# Redesigning a minibinder against a Calidithermus terrae phosphodiesterase

The target was a type I phosphodiesterase / nucleotide pyrophosphatase from Calidithermus terrae.

Target sequence: MAYWPGYDAVCHRYGPQSPQAADEAAAVDGMFSRLLRKLPRDGKTLLVLSADHGQHELDAAQALYPQQDARLMELLADAPAGEVRARYFRTERLRELTEHLEPLAQCLPSAQAWERGLFGGPPALEPFRARTGDLIAVPRGKRSFRWLWHPTASPGPDGGSHGGWSAEEMLVPVIAVRV

Starting binder sequence: MSIHQLGAYLAHRILKAYPDNKDLTVAPVPSNPNLQGILKVTETKGKDKDGNPTSTATLKDGSSVTYTIDFKNREVTVIEKDKDGKVTKTTFKD

A model of the two together, with the target as the first chain:
């Protein structure tokens, strides 16, 4: 098994639509060509290529900080959990939170996510269930939900990310060939 | 370049390296099967109008990814449709 981490790193920093992501893909050609030359041609080798996720372009100017939205902060019972492309919010005012977020994000009540098996089979451990909050919010478009945990924190890379529900994030190629 | 354009590129490199091979497949697959209930990913295998094998995944929002392999001409095509209906078609050939 081999893993090539460069595409994910470049996409996080520069975005999947960047020239740097295209240059990284082109650099794979030399390494992949060497691999193909080393493989036997005897029909006894199965070559499989895949990925664990894709990447979604982000726009830093569209980053959403709940700390800068007074109405949103009023509706939250706790600091958000999750990631920039799939945020978990705690609230005692679920309907109002859902209505407030609807123009910004696709929303799913966490109870429905558990019922549909989004987090695997039956609930595994209660601490993990508590971490899903009351509402899952997946930003629309190139938005992201960011959060500064303290005044000196770095916000992290803003070119691209994953974990949301778009085709470019959740669908991956699976390539298979017997050689 | 999207992950799916990269996938089509790499599939084409295999096709070029092993030109007599006819069992190469490339398909779009959910990276997390737990999202099936939310996104309702439909996976379809078929053939295009020229008889070339196709593999498609379609999400509930109408977005989709389709790979096509033309073994005769040694081409791999990926067609990406976003939720708004915009289509990007990319073909890698000799």
């Amino acid at each position: 098994m081999a893993y090539w981490p460069g595409y994910d790193a470049v996409c996080h920093r520069y975005g999947p639509q960047s020239p740097q992501a295209a240059d990284e893909a082109a650099a794979v050609d030399g390494m992949f060509s060497r691999l193909l030359r080393k493989l036997p041609r005897d029909g006894k080798t199965l070559l499989v290529l895949s990925a664990d996720h894709g990447q979604h372009e982000l726009d830093a100017a569209q980053a959403l900080y709940p700390q800068q939205d007074a109405r949103l902060m009023e509706l939250l019972a706790d600091a958000p959990a999750g990631e920039v492309r799939a945020r978990y919010f705690r609230t005692e005012r679920l309907r109002e939170l859902t209505e407030h977020l609807e123009p910004l994000a696709q929303c799913l009540p966490s109870a429905q996510a558990w019922e549909r098996g989004l987090f695997g089979g039956p609930p595994a451990l209660e601490p993990f269930r508590a971490r899903t909050g009351d509402l899952i919010a997946v930003p629309r478009g190139k938005r992201s939900f960011r959060w500064l945990w303290h005044p000196t924190a770095s916000p992290g890379p803003d070119g691209g990310s994953h974990g949301g529900w778009s085709a470019e994030e959740m669908l991956v190629p699976v390539i298979a060939v017997r050689v | 370049m999207s992950i799916h354009q990269l996938g089509a590129y790499l599939a084409h490199r295999i096709l070029k390296a092993y030109p007599d091979n006819k069992d190469l497949t490339v398909a779009p697959v959910p990276s997390n099967p737990n999202l099936q209930g939310i996104l309702k990913v439909t996976e379809t295998k078929g053939k295009d109008k020229d008889g070339n094998p196709t593999s498609t995944a379609t999400l509930k929002d109408g977005s989709s990814v389709t790979y096509t392999i033309d073994f005769k001409n040694r081409e791999v095509t990926v067609i990406e449709k976003d939720k708004d209906g915009k289509v990007t078609k990319t073909t890698f050939k000799d």

All structures here were computer models, and every effect on binding was predicted from them rather than measured.

## Step 1: N21L

The first substitution put leucine at N21, a binder loop residue that hydrogen-bonded to the backbone of the target's R178. It was predicted to leave binding about where it was. L21 gave up that bond and leaned against the target's V177 instead, so a polar contact seems to have been traded for a nonpolar one of similar worth. The starting design remained the incumbent.

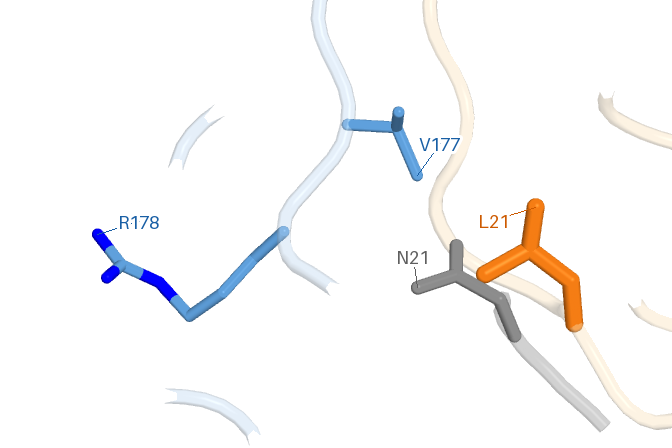
N21L is shown beside V177 and R178, with the old side chain in gray, the new one in orange and the target's residues in blue. Here and below, any dashes link polar atoms that lie close in one sampled model; only those that persist from model to model count as bonds in the text.

## Step 2: S2V

S2, in the binder's N-terminal loop, only grazed the target's Y7. Valine there was predicted to be harmless but no help, and serine stayed. V2 brushed Y7, P16 and Q17 on the target, probably too lightly for its extra hydrophobic surface to count.

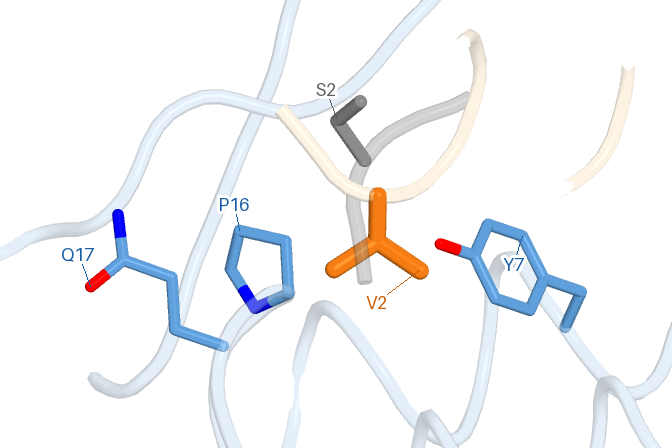
S2V is shown with the target's Y7, P16 and Q17.

## Step 3: A17E

Near the end of the binder's first helix, A17 rested on the target's L36 and made a backbone hydrogen bond to its R41. Changing it to glutamate was predicted to strengthen binding, and this design became the incumbent.

E17 lost the bond to R41 but kept L36 and reached the target's R37, lying against it and forming a salt bridge. Nearby, the binder's L10 gained contact with the target's D29, and the binder's Y18 settled against L36. The likely benefit was a negative charge beside an arginine-rich patch of the target, where alanine had offered none.

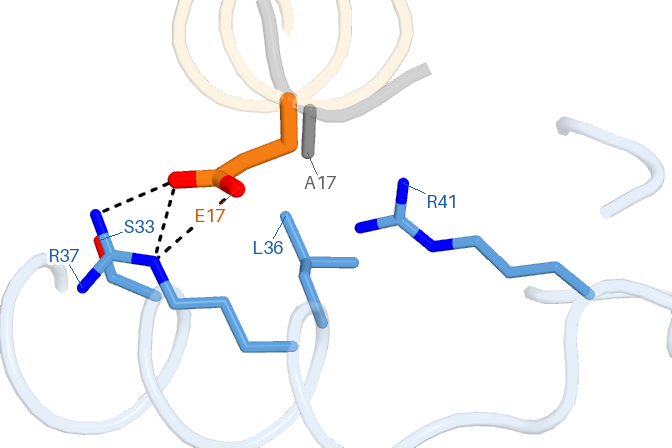
A17E is shown with the target's S33, L36, R37 and R41.

## Step 4: G37E

In the binder's second helix, G37 made only glancing contact with the target's R116 before being replaced by glutamate. Predicted binding hardly moved, so the incumbent stood. E37 did form a salt bridge with R116, but an ion pair at the edge of an interface often barely repays the cost of shedding water and fixing two flexible side chains, which may have been the case here.

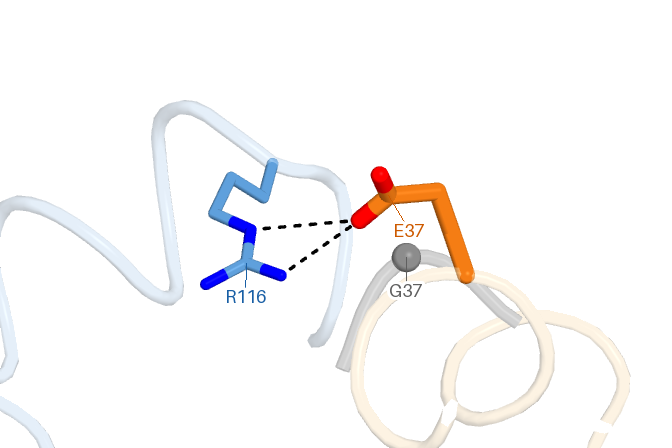
G37E is shown with the target's R116.

## Step 5: I14E

This step put glutamate in place of I14, which lay on the binder's first helix against the target's F32 and V177. The variant was expected to be neither a stronger nor a weaker binder, and it was not kept.

E14 held on to V177, lost F32 and formed a salt bridge with the target's R41. Its neighbors shifted too: the binder's Y18 lost its hydrogen bond to the target's L36 and its contact with V179. The new ion pair plausibly offset the lost packing.

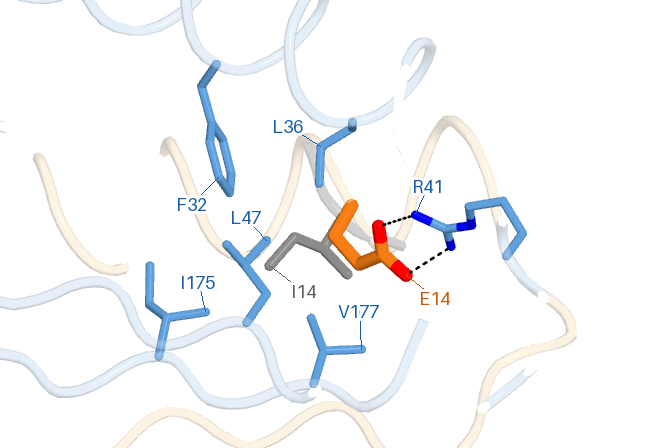
I14E is shown with the target's F32, L36, R41, L47, I175 and V177.

## Step 6: V29L

V29, on the binder's first strand, paired backbone to backbone with the target's V172 while its side chain touched V174. Leucine made no appreciable difference to predicted binding and was dropped. L29 reproduced both interactions, as one might expect when the hydrogen bond belongs to the main chain and both side chains are aliphatic.

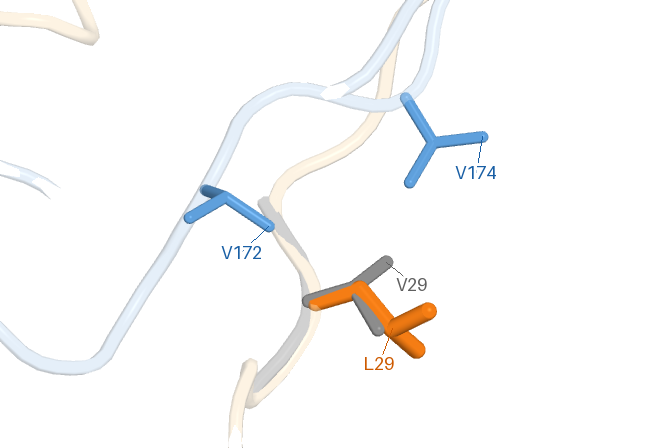
V29L is shown with the target's V172 and V174.

## Step 7: R13F

Phenylalanine was tried at R13 in the binder's first helix. The arginine formed a salt bridge with the target's D29, hydrogen-bonded to S33 and lay along F32 and L36, though it also sat close to the like charge of R37. The substitution was predicted to weaken binding, and R13 was retained.

F13 still touched D29, F32, S33 and L36, but could make neither polar interaction, and the bridge between the binder's E17 and the target's R37 disappeared as well. Pairing with D29 was apparently worth more than aromatic packing or relief from the nearby positive charge.

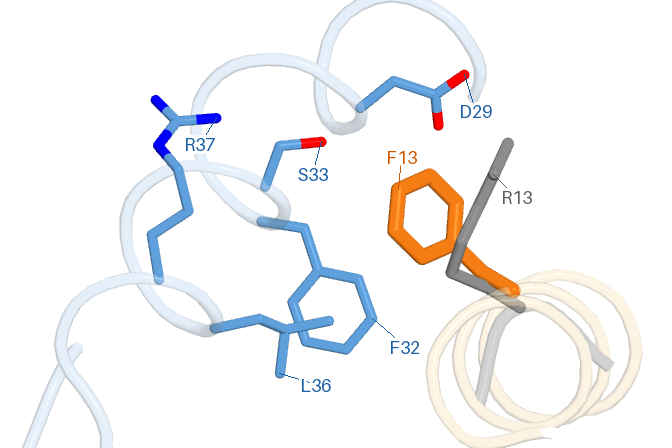
R13F is shown with the target's D29, F32, S33, L36 and R37.

## Step 8: N32M

The binder's loop residue N32, which had no consistent contact with the target, was changed to methionine. The prediction was for essentially unchanged binding, and the incumbent stayed. M32 found no lasting partner either, so the added hydrophobic side chain presumably had nothing to bury itself against.

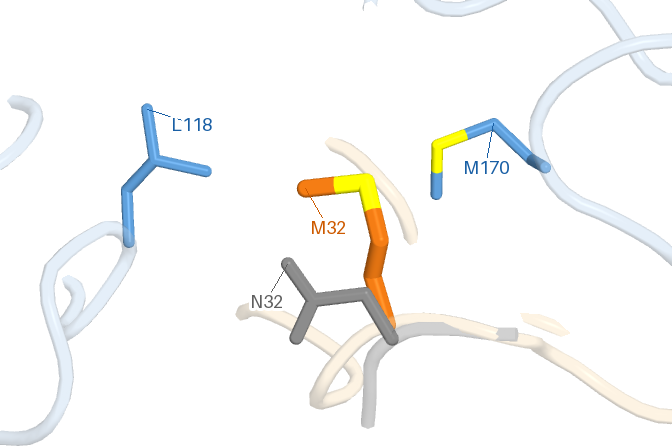
N32M is shown with the target's L118 and M170.

## Step 9: G7I

G7 sat in the binder's first helix, just skimming the target's P173 and I175. With isoleucine there, the design was expected to be a much weaker binder, and it was rejected.

I7 made contact with the target's L49, P173 and I175, which looks attractive in isolation. Along the same binder helix, however, I3 lost the target's G54, H4 lost its hydrogen bond to A167, and L10 lost V28. Although a few other contacts appeared, the pattern suggests that glycine allowed a close approach and that a bulky, β-branched side chain wedged the helix out of position.

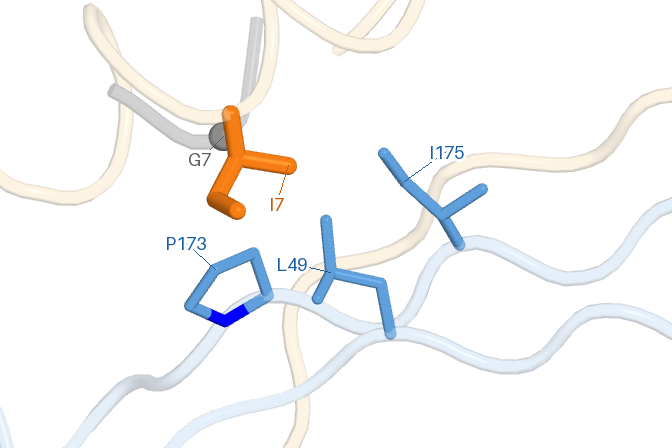
G7I is shown with the target's L49, P173 and I175.

## Step 10: A57I

On the binder's third strand, A57 touched the target's L171. Enlarging it to isoleucine was predicted to be harmless, with no gain to carry forward. I57 met the same leucine and nothing more, suggesting that there was room for the larger side chain but little extra surface for it to cover.

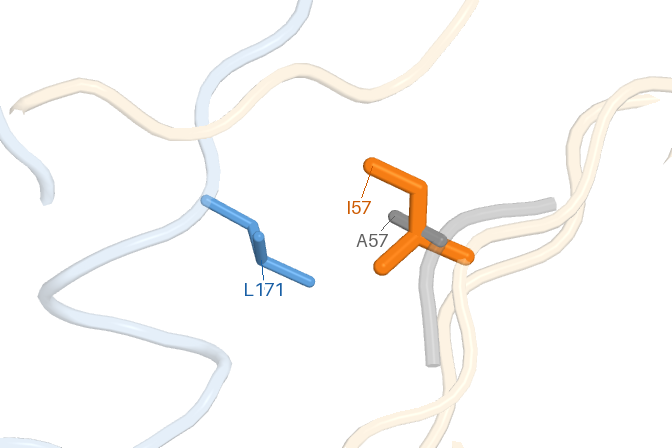
A57I is shown with the target's L171.

## Step 11: H4Y

H4, early in the binder's first helix, hydrogen-bonded to the backbone of the target's A167 and L171 and nestled against L171 and V172. Replacing it with tyrosine was predicted to be harmful, so histidine stayed.

Y4 kept hydrogen bonds to both residues and still touched L171, but exchanged V172 for the target's E168. Elsewhere, the binder's I3, L10 and I38 lost the target's A51, V28 and R116, respectively. The larger ring may have fitted less snugly and disturbed the seating of the binder.

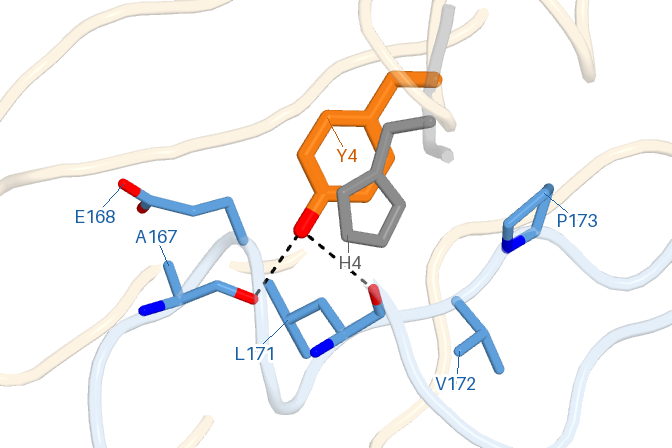
H4Y is shown with the target's A167, E168, L171, V172 and P173.

## Step 12: I3T

Threonine went in at I3, which began the binder's first helix and contacted the target's Y7, A51, G54 and P173. Binding was predicted to be much the same, and the incumbent was unchanged. T3 kept G54 and P173, lost the other two and hydrogen-bonded to the backbone of the target's Q55. Either that bond compensated or the lost contacts had contributed little.

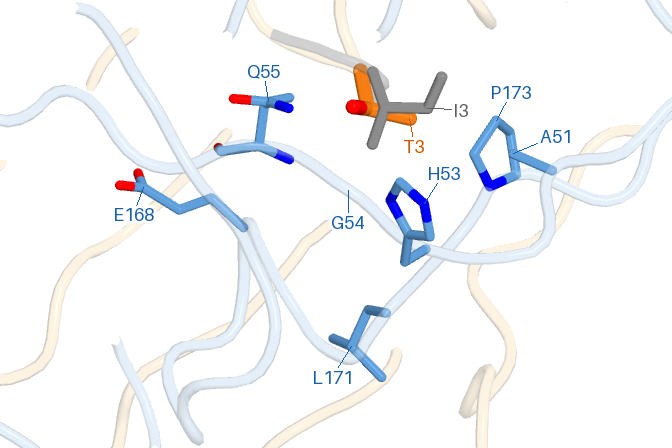
I3T is shown with the target's A51, H53, G54, Q55, E168, L171 and P173.

## Step 13: E17D

The binder's E17, which touched the target's L36 and formed a salt bridge with R37, was shortened to aspartate. This was predicted neither to strengthen nor to weaken binding, and glutamate remained.

D17 kept L36 and made a backbone hydrogen bond to the target's R41, but no longer reached R37. That particular salt bridge therefore seemed dispensable. Since both acids did well where alanine had done less well, a negative charge near the arginines may have mattered more than the exact pairing.

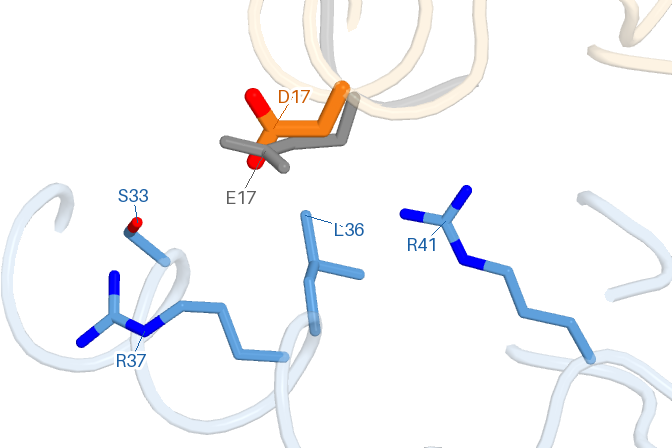
E17D is shown with the target's S33, L36, R37 and R41.

## Step 14: Y9R

Y9, in the binder's first helix, lay against the target's D29 and hydrogen-bonded to it. Arginine at this position was predicted to be helpful, and the design carrying both Y9R and A17E took over as the incumbent.

R9 formed a salt bridge with D29 and extended its contact to the target's A26. The binder's I3 also regained a backbone hydrogen bond to the target's Y7, and the binder's E17 gained a hydrogen bond to S33. D29 now had two binder arginines, R9 and R13, a helical turn apart, and replacing a neutral partner with a charged one probably accounted for the improvement.

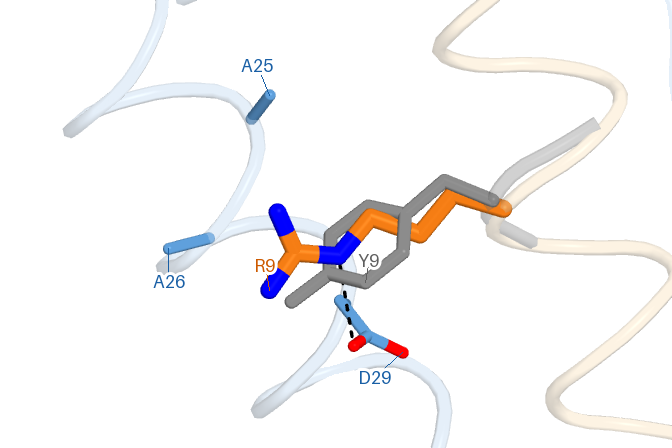
Y9R is shown with the target's A25, A26 and D29.

## Step 15: P30T

P30, on the binder's first strand, rested against the target's L171. A threonine there left predicted binding level with the incumbent's and was not adopted. T30 only skirted the target's M170 and L171, and the binder's N34 lost a hydrogen bond to the backbone of the target's L118. The contacts alone did not explain why these losses were tolerated.

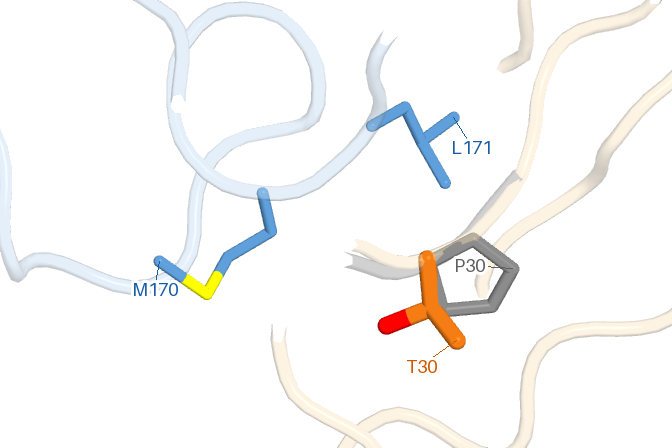
P30T is shown with the target's M170 and L171.

## Step 16: R13Q

Glutamine was substituted for the binder's R13, which still formed a salt bridge with the target's D29 and touched F32 and S33, close to R37. The result was expected to be a weaker binder than the incumbent and was set aside.

Q13 hydrogen-bonded to D29 and S33 and kept F32, but had no charge for a salt bridge. The binder's R9 also slipped off the target's A26. With both an aromatic and a polar neutral residue falling short, the positive charge was the likeliest reason arginine suited this position, even with R9 already engaging D29.

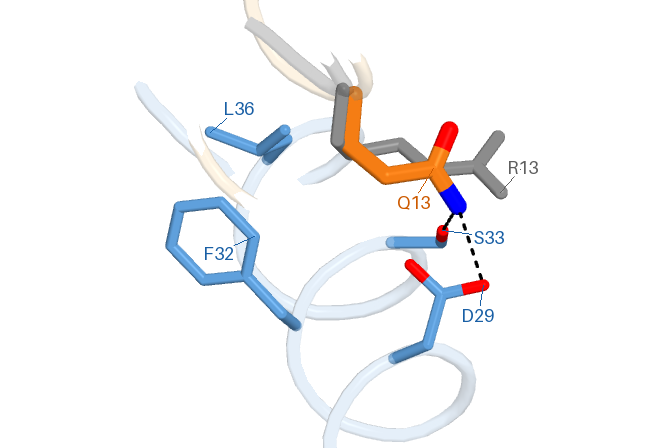
R13Q is shown with the target's D29, F32, S33 and L36.

## Step 17: I3V

The binder's I3, with its backbone hydrogen bond to the target's Y7 and side-chain contacts to Y7, A51, G54 and P173, was trimmed to valine. No real change in binding was predicted, and isoleucine stayed. V3 kept the backbone bond, G54 and P173. Like threonine, it shed the packing against Y7 and A51 without evident cost, suggesting that a small β-branched residue was enough.

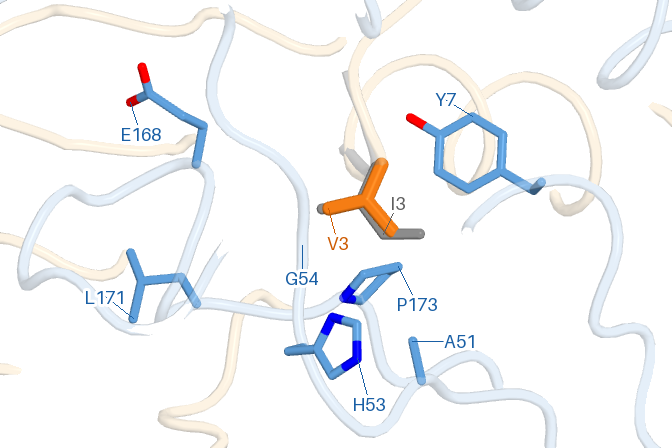
I3V is shown with the target's Y7, A51, H53, G54, E168, L171 and P173.

## The final design

The best design was the incumbent from step 14, carrying A17E and Y9R. It was expected to be a much stronger binder than the starting design, and its interface was modelled with confidence.

Final binder sequence: MSIHQLGARLAHRILKEYPDNKDLTVAPVPSNPNLQGILKVTETKGKDKDGNPTSTATLKDGSSVTYTIDFKNREVTVIEKDKDGKVTKTTFKD

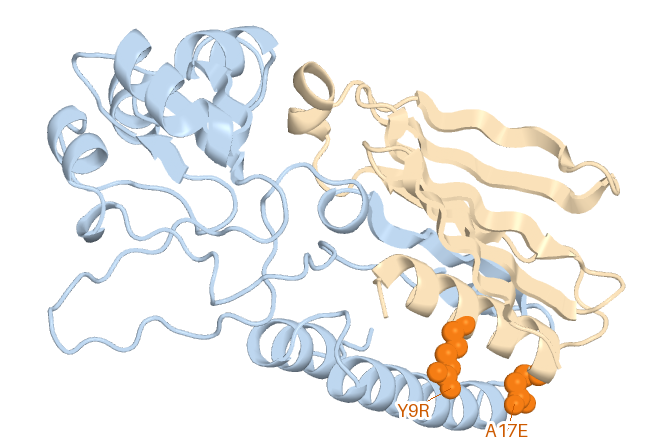
The final complex is shown with the target in pale blue, the binder in pale orange and the side chains that differ from the start as orange spheres.

## What the target wants from a binder

The modelled interface rested on a helix and a strand. The binder's first helix laid L10, A11 and I14 against a hydrophobic surface that included the target's F32, L49, I175 and V177, while binder residues T25, A27, V29 and S31 paired through their backbones with the target's A176, V174, V172 and M170. On the second helix, the binder's L35, I38 and L39 covered the target's L118, W165 and M170. Most of these binder positions were never varied, so their importance is inferred from the structure.

On that framework, the predictions favor matching the target's charges along the first helix: arginines at binder positions 9 and 13 facing D29, and an acid, either glutamate or aspartate, at 17 near R37 and R41. They also favor glycine at 7, where the helix passes close to the target, and histidine at 4. Position 3 accepted isoleucine, valine or threonine.

The changes to avoid, by these predictions, are bulk at binder position 7 above all, a larger ring at 4, and loss of the positive charge at 13. Added hydrophobic bulk at 2, 21, 29, 32 or 57 brought no predicted gain, and neither did new salt bridges from 14 or 37, so an extra contact was not in itself a sign of a better design.